# Editing a nanobody against a Chiangmaivirus nucleotidyltransferase

The target, a nucleotidyltransferase from Chiangmaivirus: MLNKEQIIQELNKFCEKYGVEKSEVEVFSGAALVLRGLRDYAADVDMYVHRETCQRLIDTGDFKISEARRGPQFLRFETDVLDIGDTRFFCDWICEGYNVQSLDSLLQLKLNMNRPKDQKDIQSLRQALTQI

The starting nanobody, numbered sequentially along its chain: QVQLQESGGGLVQAGGSLRLSCAASGTNIRYFEVGWYRQAPGKEREFVATIDPYDDTYYADSVKGRFTISRDNAKNTVYLQMNSLKPEDTAVYYCAVFIPFSGSSSGDYAYWGQGTQVTVSS

Predicted starting complex, target first:
């Protein structure tokens, strides 16, 4: 489980090791909720980088590769902590140089998942959205 | 609960045009990557085009310059304008929306339509 500081530390290590610009990285889902202060911990860091970068990272051999089940434009690969791919959500906020999924996009994602464990996140997102 | 309905397929002569539509319900496609795939008899389903939440578009090399993907968020609908059609474009065309779930695998959570047939005669 990672808090905000641990998420940023993992992203910084990743960007430094692989020569990835922070501005390319987009952070989604549970990690985005943590960065926005709507949740204390995330199990992993769901993130996006450009397709070219995804392919370069896959070529390093450092990642566990998901099968391409939807066609060649969808790349997905992971470490124990990072879950990286080339499918993106809308981001509207920058935290420590990283793009973070918007509140509206996060809410729609959670509503589509709509598991019992997602209800607390949905409530927090609805409250955050009413402040604007 | 997410449902996708394709329409606009049909028979057209080579060099002709068709416009496919995909109406979505059960989600708001504004927030997700949406696209078109196609499958010819005896072949695997292949990528045609996608549009992401920033309205950036991506195309297979075989359709670049001939096909245009677009989205009307007010109608919750995505389109594929297909020009200069070739017999090789003959396939069932599927739309998809990609909604990855938190803490699980990525774009493996695709929702697919039932498809619409496009037949291009020579």
């Amino acid at each position: 489980m990672l808090n905000k500081e641990q998420i940023i530390q993992e992203l910084n290590k990743f960007c430094e090791k692989y020569g990835v610009e922070k501005s390319e990285v987009e952070v989604f889902s549970g990690a985005a909720l943590v960065l926005r202060g709507l949740r204390d911990y995330a199990a992993d860091v769901d993130m996006y980088v450009h397709r070219e970068t995804c392919q370069r990272l896959i070529d390093t051999g450092d990642f566990k590769i998901s099968e391409a089940r939807r066609g060649p434009q969808f790349l997905r690969f992971e470490t124990d902590v990072l879950d990286i791919g080339d499918t993106r959500f809308f981001c509207d906020w920058i935290c420590e140089g990283y793009n973070v999924q918007s509140l509206d996009s996060l809410l729609q994602l959670k509503l589509n998942m709509n598991r019992p464990k997602d209800q607390k996140d949905i409530q927090s997102l609805r409250q955050a959205l009413t402040q604007i | 609960q997410v449902q996708l309905q394709e329409s606009g397929g049909g028979l057209v002569q080579a060099g002709g045009s068709l416009r496919l539509s995909c109406a979505a319900s059960g989600t708001n496609i504004r927030y997700f990557e949406v696209g078109w795939y196609r499958q010819a008899p005896g072949k695997e389903r292949e990528f045609v085009a996608t549009i992401d939440p920033y309205d950036d578009t991506y195309y297979a090399d075989s359709v670049k310059g001939r096909f245009t993907i677009s989205r009307d968020n007010a109608k919750n609908t995505v389109y594929l304008q297909m020009n200069s059609l070739k017999p090789e474009d003959t396939a069932v065309y599927y739309c998809a929306v990609f909604i990855p779930f938190s803490g699980s695998s990525s774009g493996d959570y695709a929702y697919w339509g039932q498809g619409t047939q496009v037949t291009v005669s020579s």

All structures and effects on binding were computed, not measured, and reflect how a prediction judged each interface.

## Step 1: Y31→R, S104→H, G107→Q

With Y31→R in CDR1 and S104→H and G107→Q in CDR3, predicted affinity decreased sharply. Y31 had rested against target D104, S105 and Q108, and the binder's G107 backbone had hydrogen-bonded to target R70. The variant could not be placed reliably, so no single edit could be blamed. The starting design remained the reference.

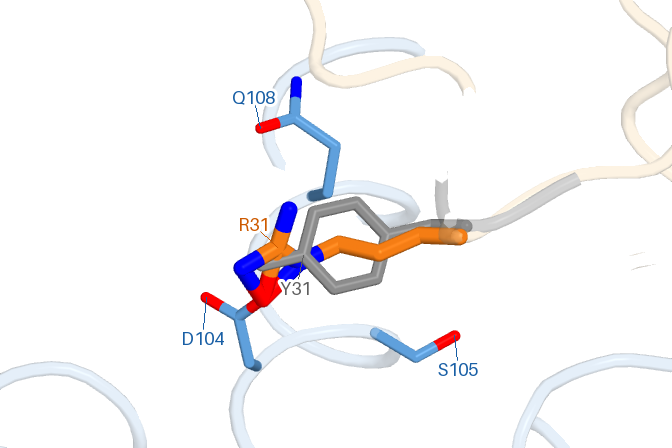
Y31→R beside target D104, S105 and Q108, with the old side chain gray, the new one orange and target residues blue. Dashes in these pictures mark polar contacts in a single prediction; only those that persist from model to model count as bonds in the text.

## Step 2: Y54→I, Y58→Q

The CDR2 pair Y54→I and Y58→Q was disfavored by the calculation and dropped. Y54 had lain against target R88 and F90 and hydrogen-bonded to the C91 backbone. Isoleucine, lacking both ring and hydroxyl, kept only target R88, which probably contributed to the decline. Q58 merely grazed target R51, and framework Y37 lost its hydrogen bond to target Q73.

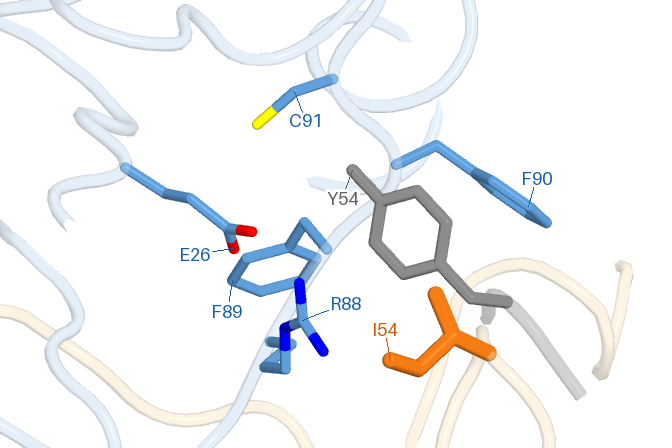
Y54→I with target R88, F89, F90 and C91.

## Step 3: S104→N, S106→T

S104→N and S106→T, both in CDR3, left predicted affinity about the same, and the reference stood. N104 came just within reach of target R115 and K117, while T106 gave up a marginal contact with target R70. Neither position was much engaged before or after.

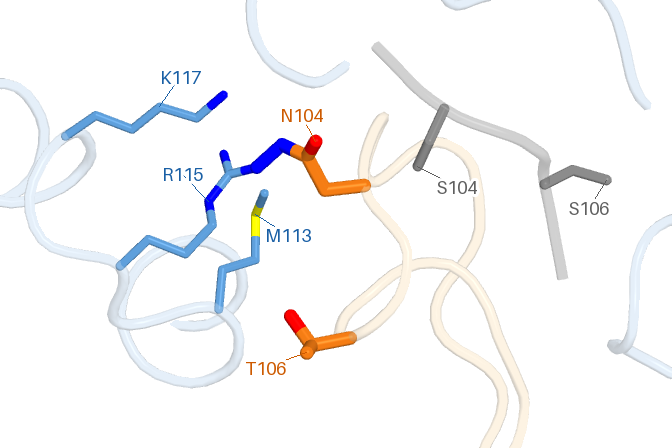
S106→T and S104→N near target M113, R115 and K117, with the old binder laid onto the new pose.

## Step 4: S102→P, S106→Y, D108→T

The modelled interaction got much weaker with S102→P, S106→Y and D108→T in CDR3, and all were discarded. S102 had leaned on target M113, while the other two only brushed target R70. No dependable pose emerged. Proline may have restricted the loop's shape, but its effect was not isolated.

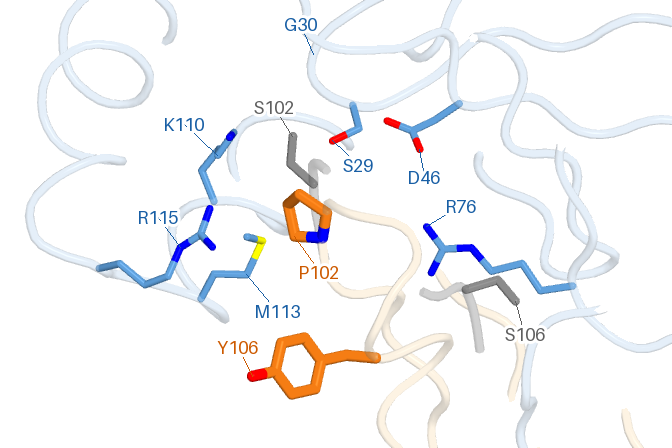
S102→P and S106→Y with target D46, R76, M113 and R115.

## Step 5: S102→N, S105→W

The CDR3 edits S102→N and S105→W were neither favored nor disfavored by the calculation and were not kept. Where serine had no stable partner, tryptophan met target D46, R76 and D83 and hydrogen-bonded to D46. However, N102 drew back from target M113, and Y37 lost its bond to target Q73. Gains and losses may have cancelled.

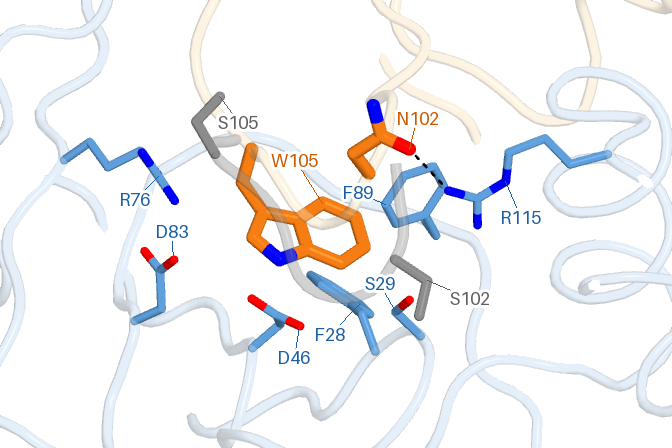
S105→W and S102→N near target D46, R76, D83 and R115, with the old binder superposed on the new pose.

## Step 6: Y31→H, S104→R

With Y31→H in CDR1 and S104→R in CDR3, the nanobody was predicted to bind about as tightly as the reference, which stayed. Histidine preserved the contacts with target D104, S105 and Q108, suggesting that a smaller polar ring could stand in for tyrosine. The arginine found no lasting partner.

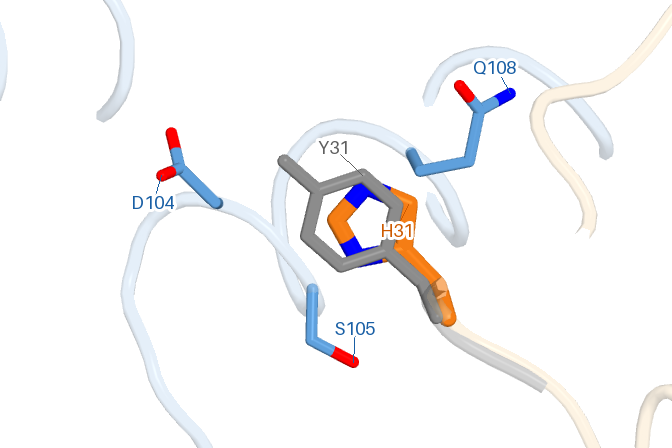
Y31→H against target D104, S105 and Q108.

## Step 7: N28→S, G103→F

N28→S in CDR1 and G103→F in CDR3 made no real difference to predicted affinity and were set aside. Serine settled against target Q108, which asparagine had only skimmed. Phenylalanine, like the glycine before it, made no consistent contact, so its hydrophobic surface apparently went unused.

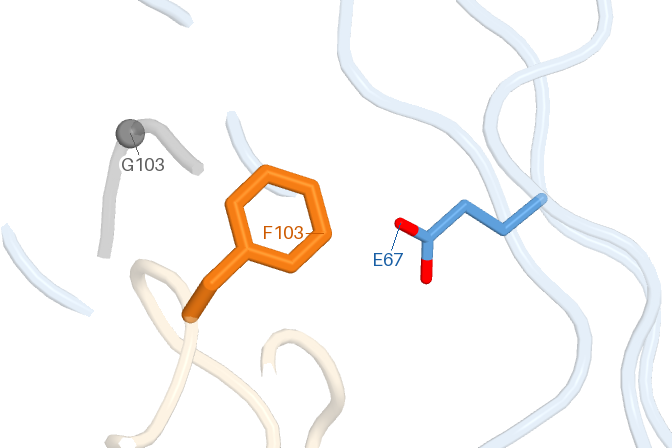
G103→F and target E67, with the old binder overlaid on the new pose.

## Step 8: N28→F, P53→R

The calculation strongly disfavored N28→F in CDR1 with P53→R in CDR2, so neither was kept. N28 had been peripheral, but P53 had sat against target R88 and F89. A long cation beside that target arginine could cause crowding and repulsion, although this remained a guess without a trustworthy pose.

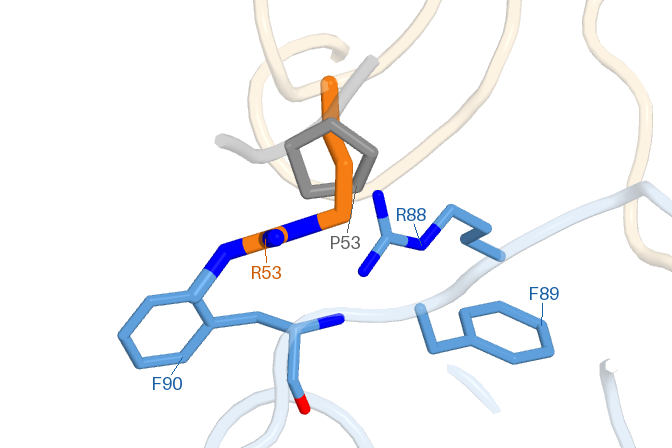
P53→R with target R88, F89 and F90.

## Step 9: G103→S, S104→R

G103→S and S104→R in CDR3 left the modelled interaction essentially unchanged, and the reference held. Neither position engaged the target steadily in either design. As in step 6, arginine at binder position 104 added a charge without finding a salt bridge.

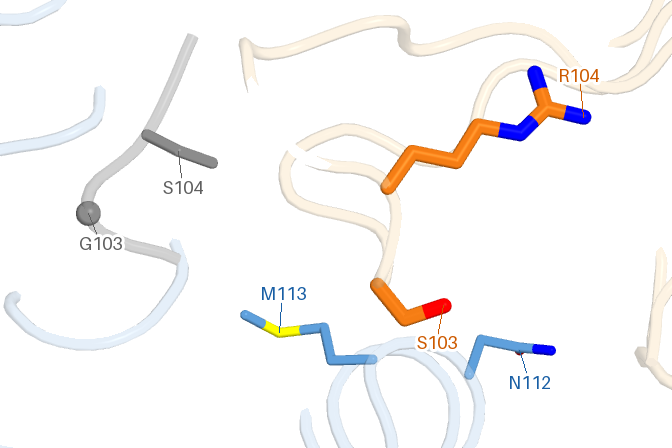
S104→R and G103→S with target N112 and M113, the old binder laid onto the new pose.

## Step 10: P53→V, F101→Y

With P53→V in CDR2 and F101→Y in CDR3, predicted affinity increased, and this design became the reference. Valine kept target R88 and F89 and added F90, which binder R30 and Y31 now reached too. Y101 made only glancing contacts with target D46 and R76, and Y37 lost its bond to target Q73. Better burial of the hydrophobic target F90 was a plausible explanation, though the edits were never tested apart.

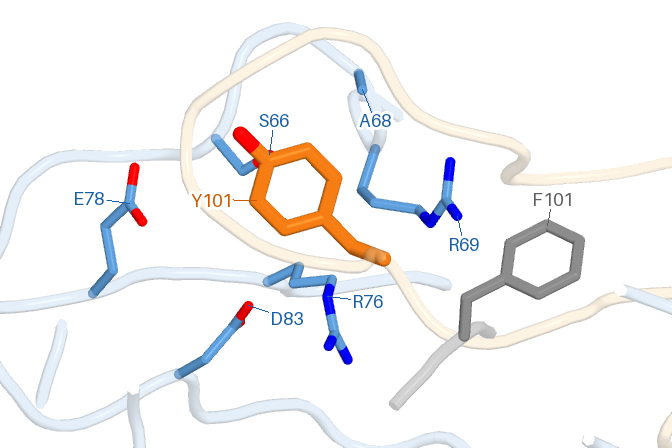
F101→Y near target R69, R76, E78 and D83, with the old binder superposed on the new pose.

## Step 11: T27→Q, Y31→T

The CDR1 edits T27→Q and Y31→T left predicted affinity level with the new reference and were not adopted. Q27 traded a hydrogen bond to target N112 for packing against L111 and N112. T31 retained target F90 and S105 but lost D104 and Q108. New contacts elsewhere, including a salt bridge from binder D108 to target R76, may have compensated.

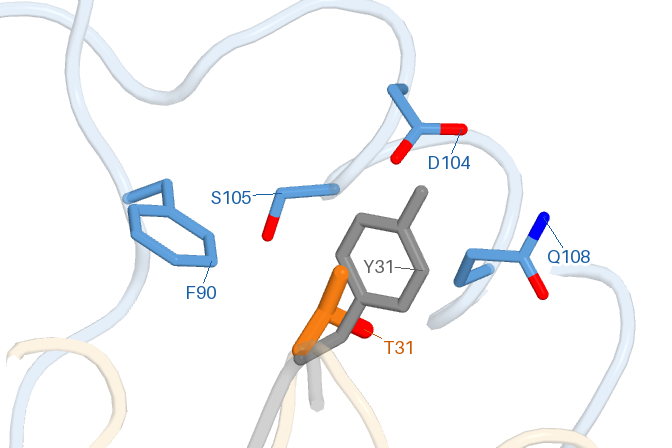
Y31→T with target F90, D104, S105 and Q108.

## Step 12: Y31→F, Y101→K

The calculation was indifferent to Y31→F in CDR1 with Y101→K in CDR3, so the reference stayed. Phenylalanine kept target F90, D104, S105 and Q108, implying that the tyrosine hydroxyl mattered little in this pose. Lysine only grazed target M113.

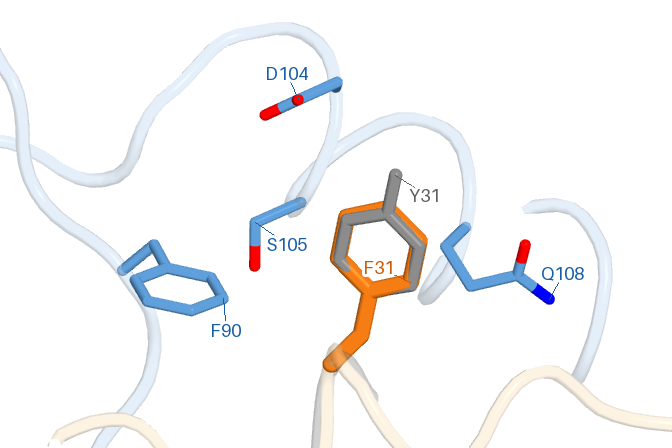
Y31→F against target F90, D104, S105 and Q108.

## Step 13: Y31→S, E33→F, D108→E

A variant carrying Y31→S and E33→F in CDR1 and D108→E in CDR3 was predicted to bind more weakly and was dropped. Serine held only target Q108, and both it and binder R30 lost target F90. F33 extended from target F74 to T87 and R88, while E108 had no regular partner. The added packing apparently could not offset the losses around binder position 31.

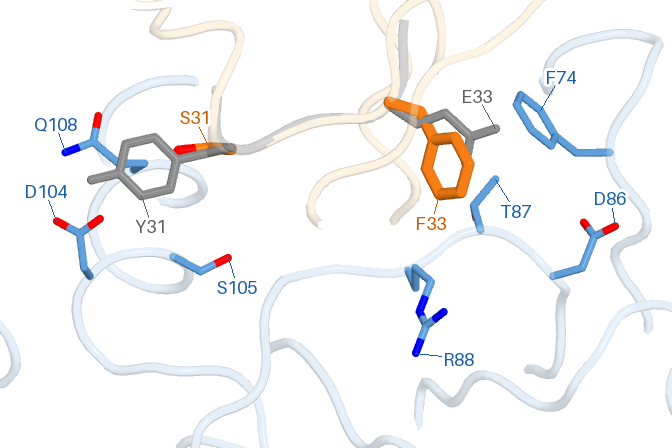
Y31→S and E33→F with target F74, T87, R88, D104, S105 and Q108.

## Step 14: I99→L, G103→R, Y109→L

I99→L, G103→R and Y109→L in CDR3 left the modelled interaction about as strong as before, and the reference was retained. R103 formed salt bridges with target D44 and D83 and hydrogen bonds to the D80 and L82 backbone. Meanwhile L99 lost target N112, V53 lost target R88, and binder L109 stayed peripheral. Lost packing may have masked a gain from the arginine.

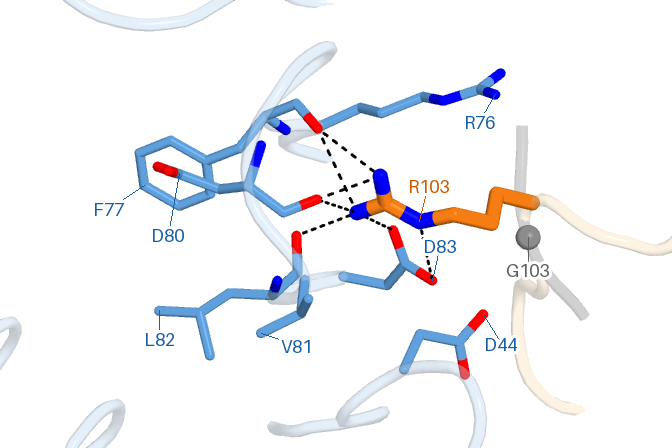
G103→R among target D44, D80, V81, L82 and D83.

## Step 15: N28→I, P100→G, G103→R

With N28→I in CDR1 and P100→G and G103→R in CDR3, the nanobody was predicted to bind more tightly and became the reference. R103 bridged to target D44 and E78 and hydrogen-bonded to the T79 and L82 backbone, a good use of a guanidinium group among acids and carbonyls. G100 gave up proline's contact with target F89 for a backbone hydrogen bond to target R69, while I28 stayed marginal.

Elsewhere, binder E33 packed against target R70, Y37 bonded to the target R69 backbone, and D52 regained a salt bridge to target R88. Since G103→R had brought no net gain in step 14, the benefit may have depended on its companions, perhaps through a more flexible loop.

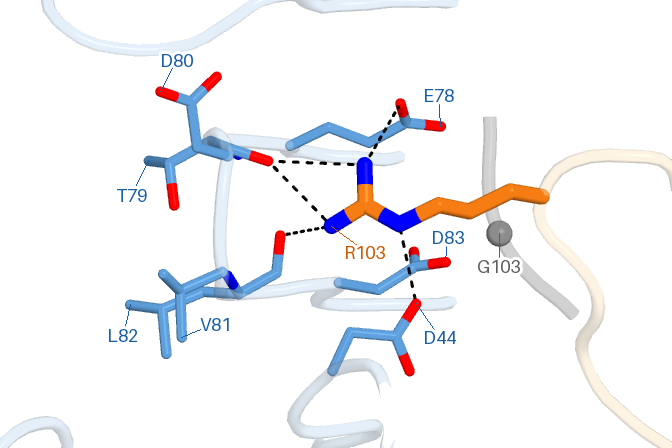
G103→R among target D44, E78, T79 and L82.

## Step 16: E33→Q, Y54→A, Y58→Q

E33→Q in CDR1 with Y54→A and Y58→Q in CDR2 made the modelled interaction weaker, and none was carried forward. Neutral Q33 reduced a salt bridge with target R70 to a hydrogen bond. A54 lost target F90 and the backbone bonds to F89 and C91, and Q58 swapped packing against target R51 and F74 for a hydrogen bond to R51. This echoed step 2, although both steps removed the two tyrosines together.

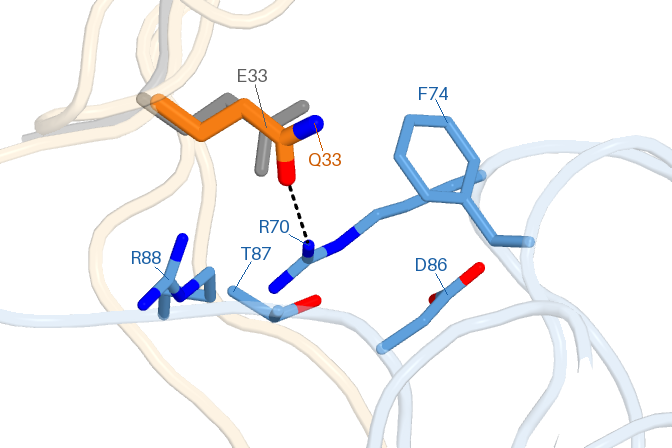
E33→Q with target R70, F74, D86, T87 and R88.

## Step 17: Y31→I, I99→L, Y101→F

Predicted affinity decreased steeply with Y31→I in CDR1 and I99→L and Y101→F in CDR3, leaving the reference in place. I31 kept target F90 and Q108 but lost S105 and D104, including a hydrogen bond to the latter. L99 still met target N112, while F101 shifted from target D86 to R76 and D83. Binder R30 and Y37 also let go of target F90 and R69, respectively. These scattered losses may have added up, but none clearly explained so large a fall.

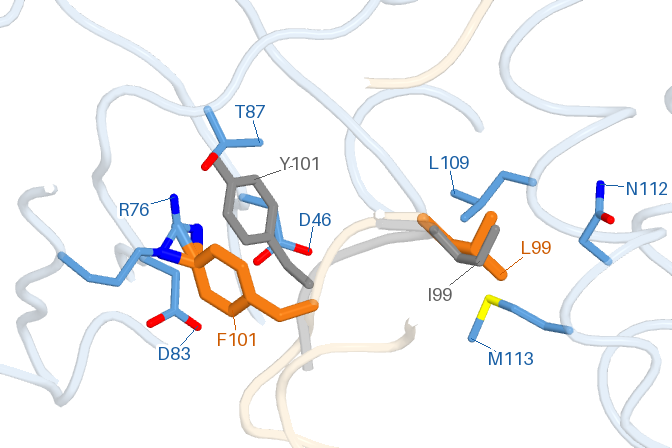
Y101→F and I99→L with target R76, D83 and N112.

## The final design and what the target wants

The best design came from step 15, carried N28→I, P53→V, P100→G, F101→Y and G103→R, and was predicted to bind far more tightly than the start.

Its sequence: QVQLQESGGGLVQAGGSLRLSCAASGTIIRYFEVGWYRQAPGKEREFVATIDVYDDTYYADSVKGRFTISRDNAKNTVYLQMNSLKPEDTAVYYCAVFIGYSRSSSGDYAYWGQGTQVTVSS

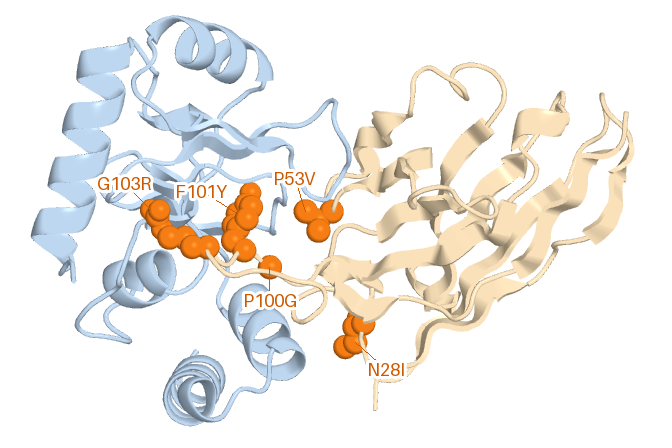
The final complex, with the target pale blue, the binder pale orange and side chains that differ from the start as orange spheres.

The predictions favored covering target F89 and F90 with nonpolar surface from binder Y31, F32, a compact V53 and Y54, which also hydrogen-bonded to the target backbone. At binder position 31, designs with histidine, phenylalanine or threonine were tolerated, and all kept contact with target S105. The binder's T27, I99 and Y111 gathered around target N112.

They also favored complementary charges: acids at binder positions 33 and 52 facing target R70 and R88, and arginine at 103 facing target D44 and E78, in a loop with glycine at 100. Aromatic Y37, F47 and Y58 on the binder held the target's R69 to F74 loop.

The calculations argued against removing the binder's tyrosines at 54 and 58, and against combinations containing arginine, serine or isoleucine at 31, arginine at 53 or proline at 102, though none was tested alone. No design edited at binder positions 104 to 106 brought a predicted gain.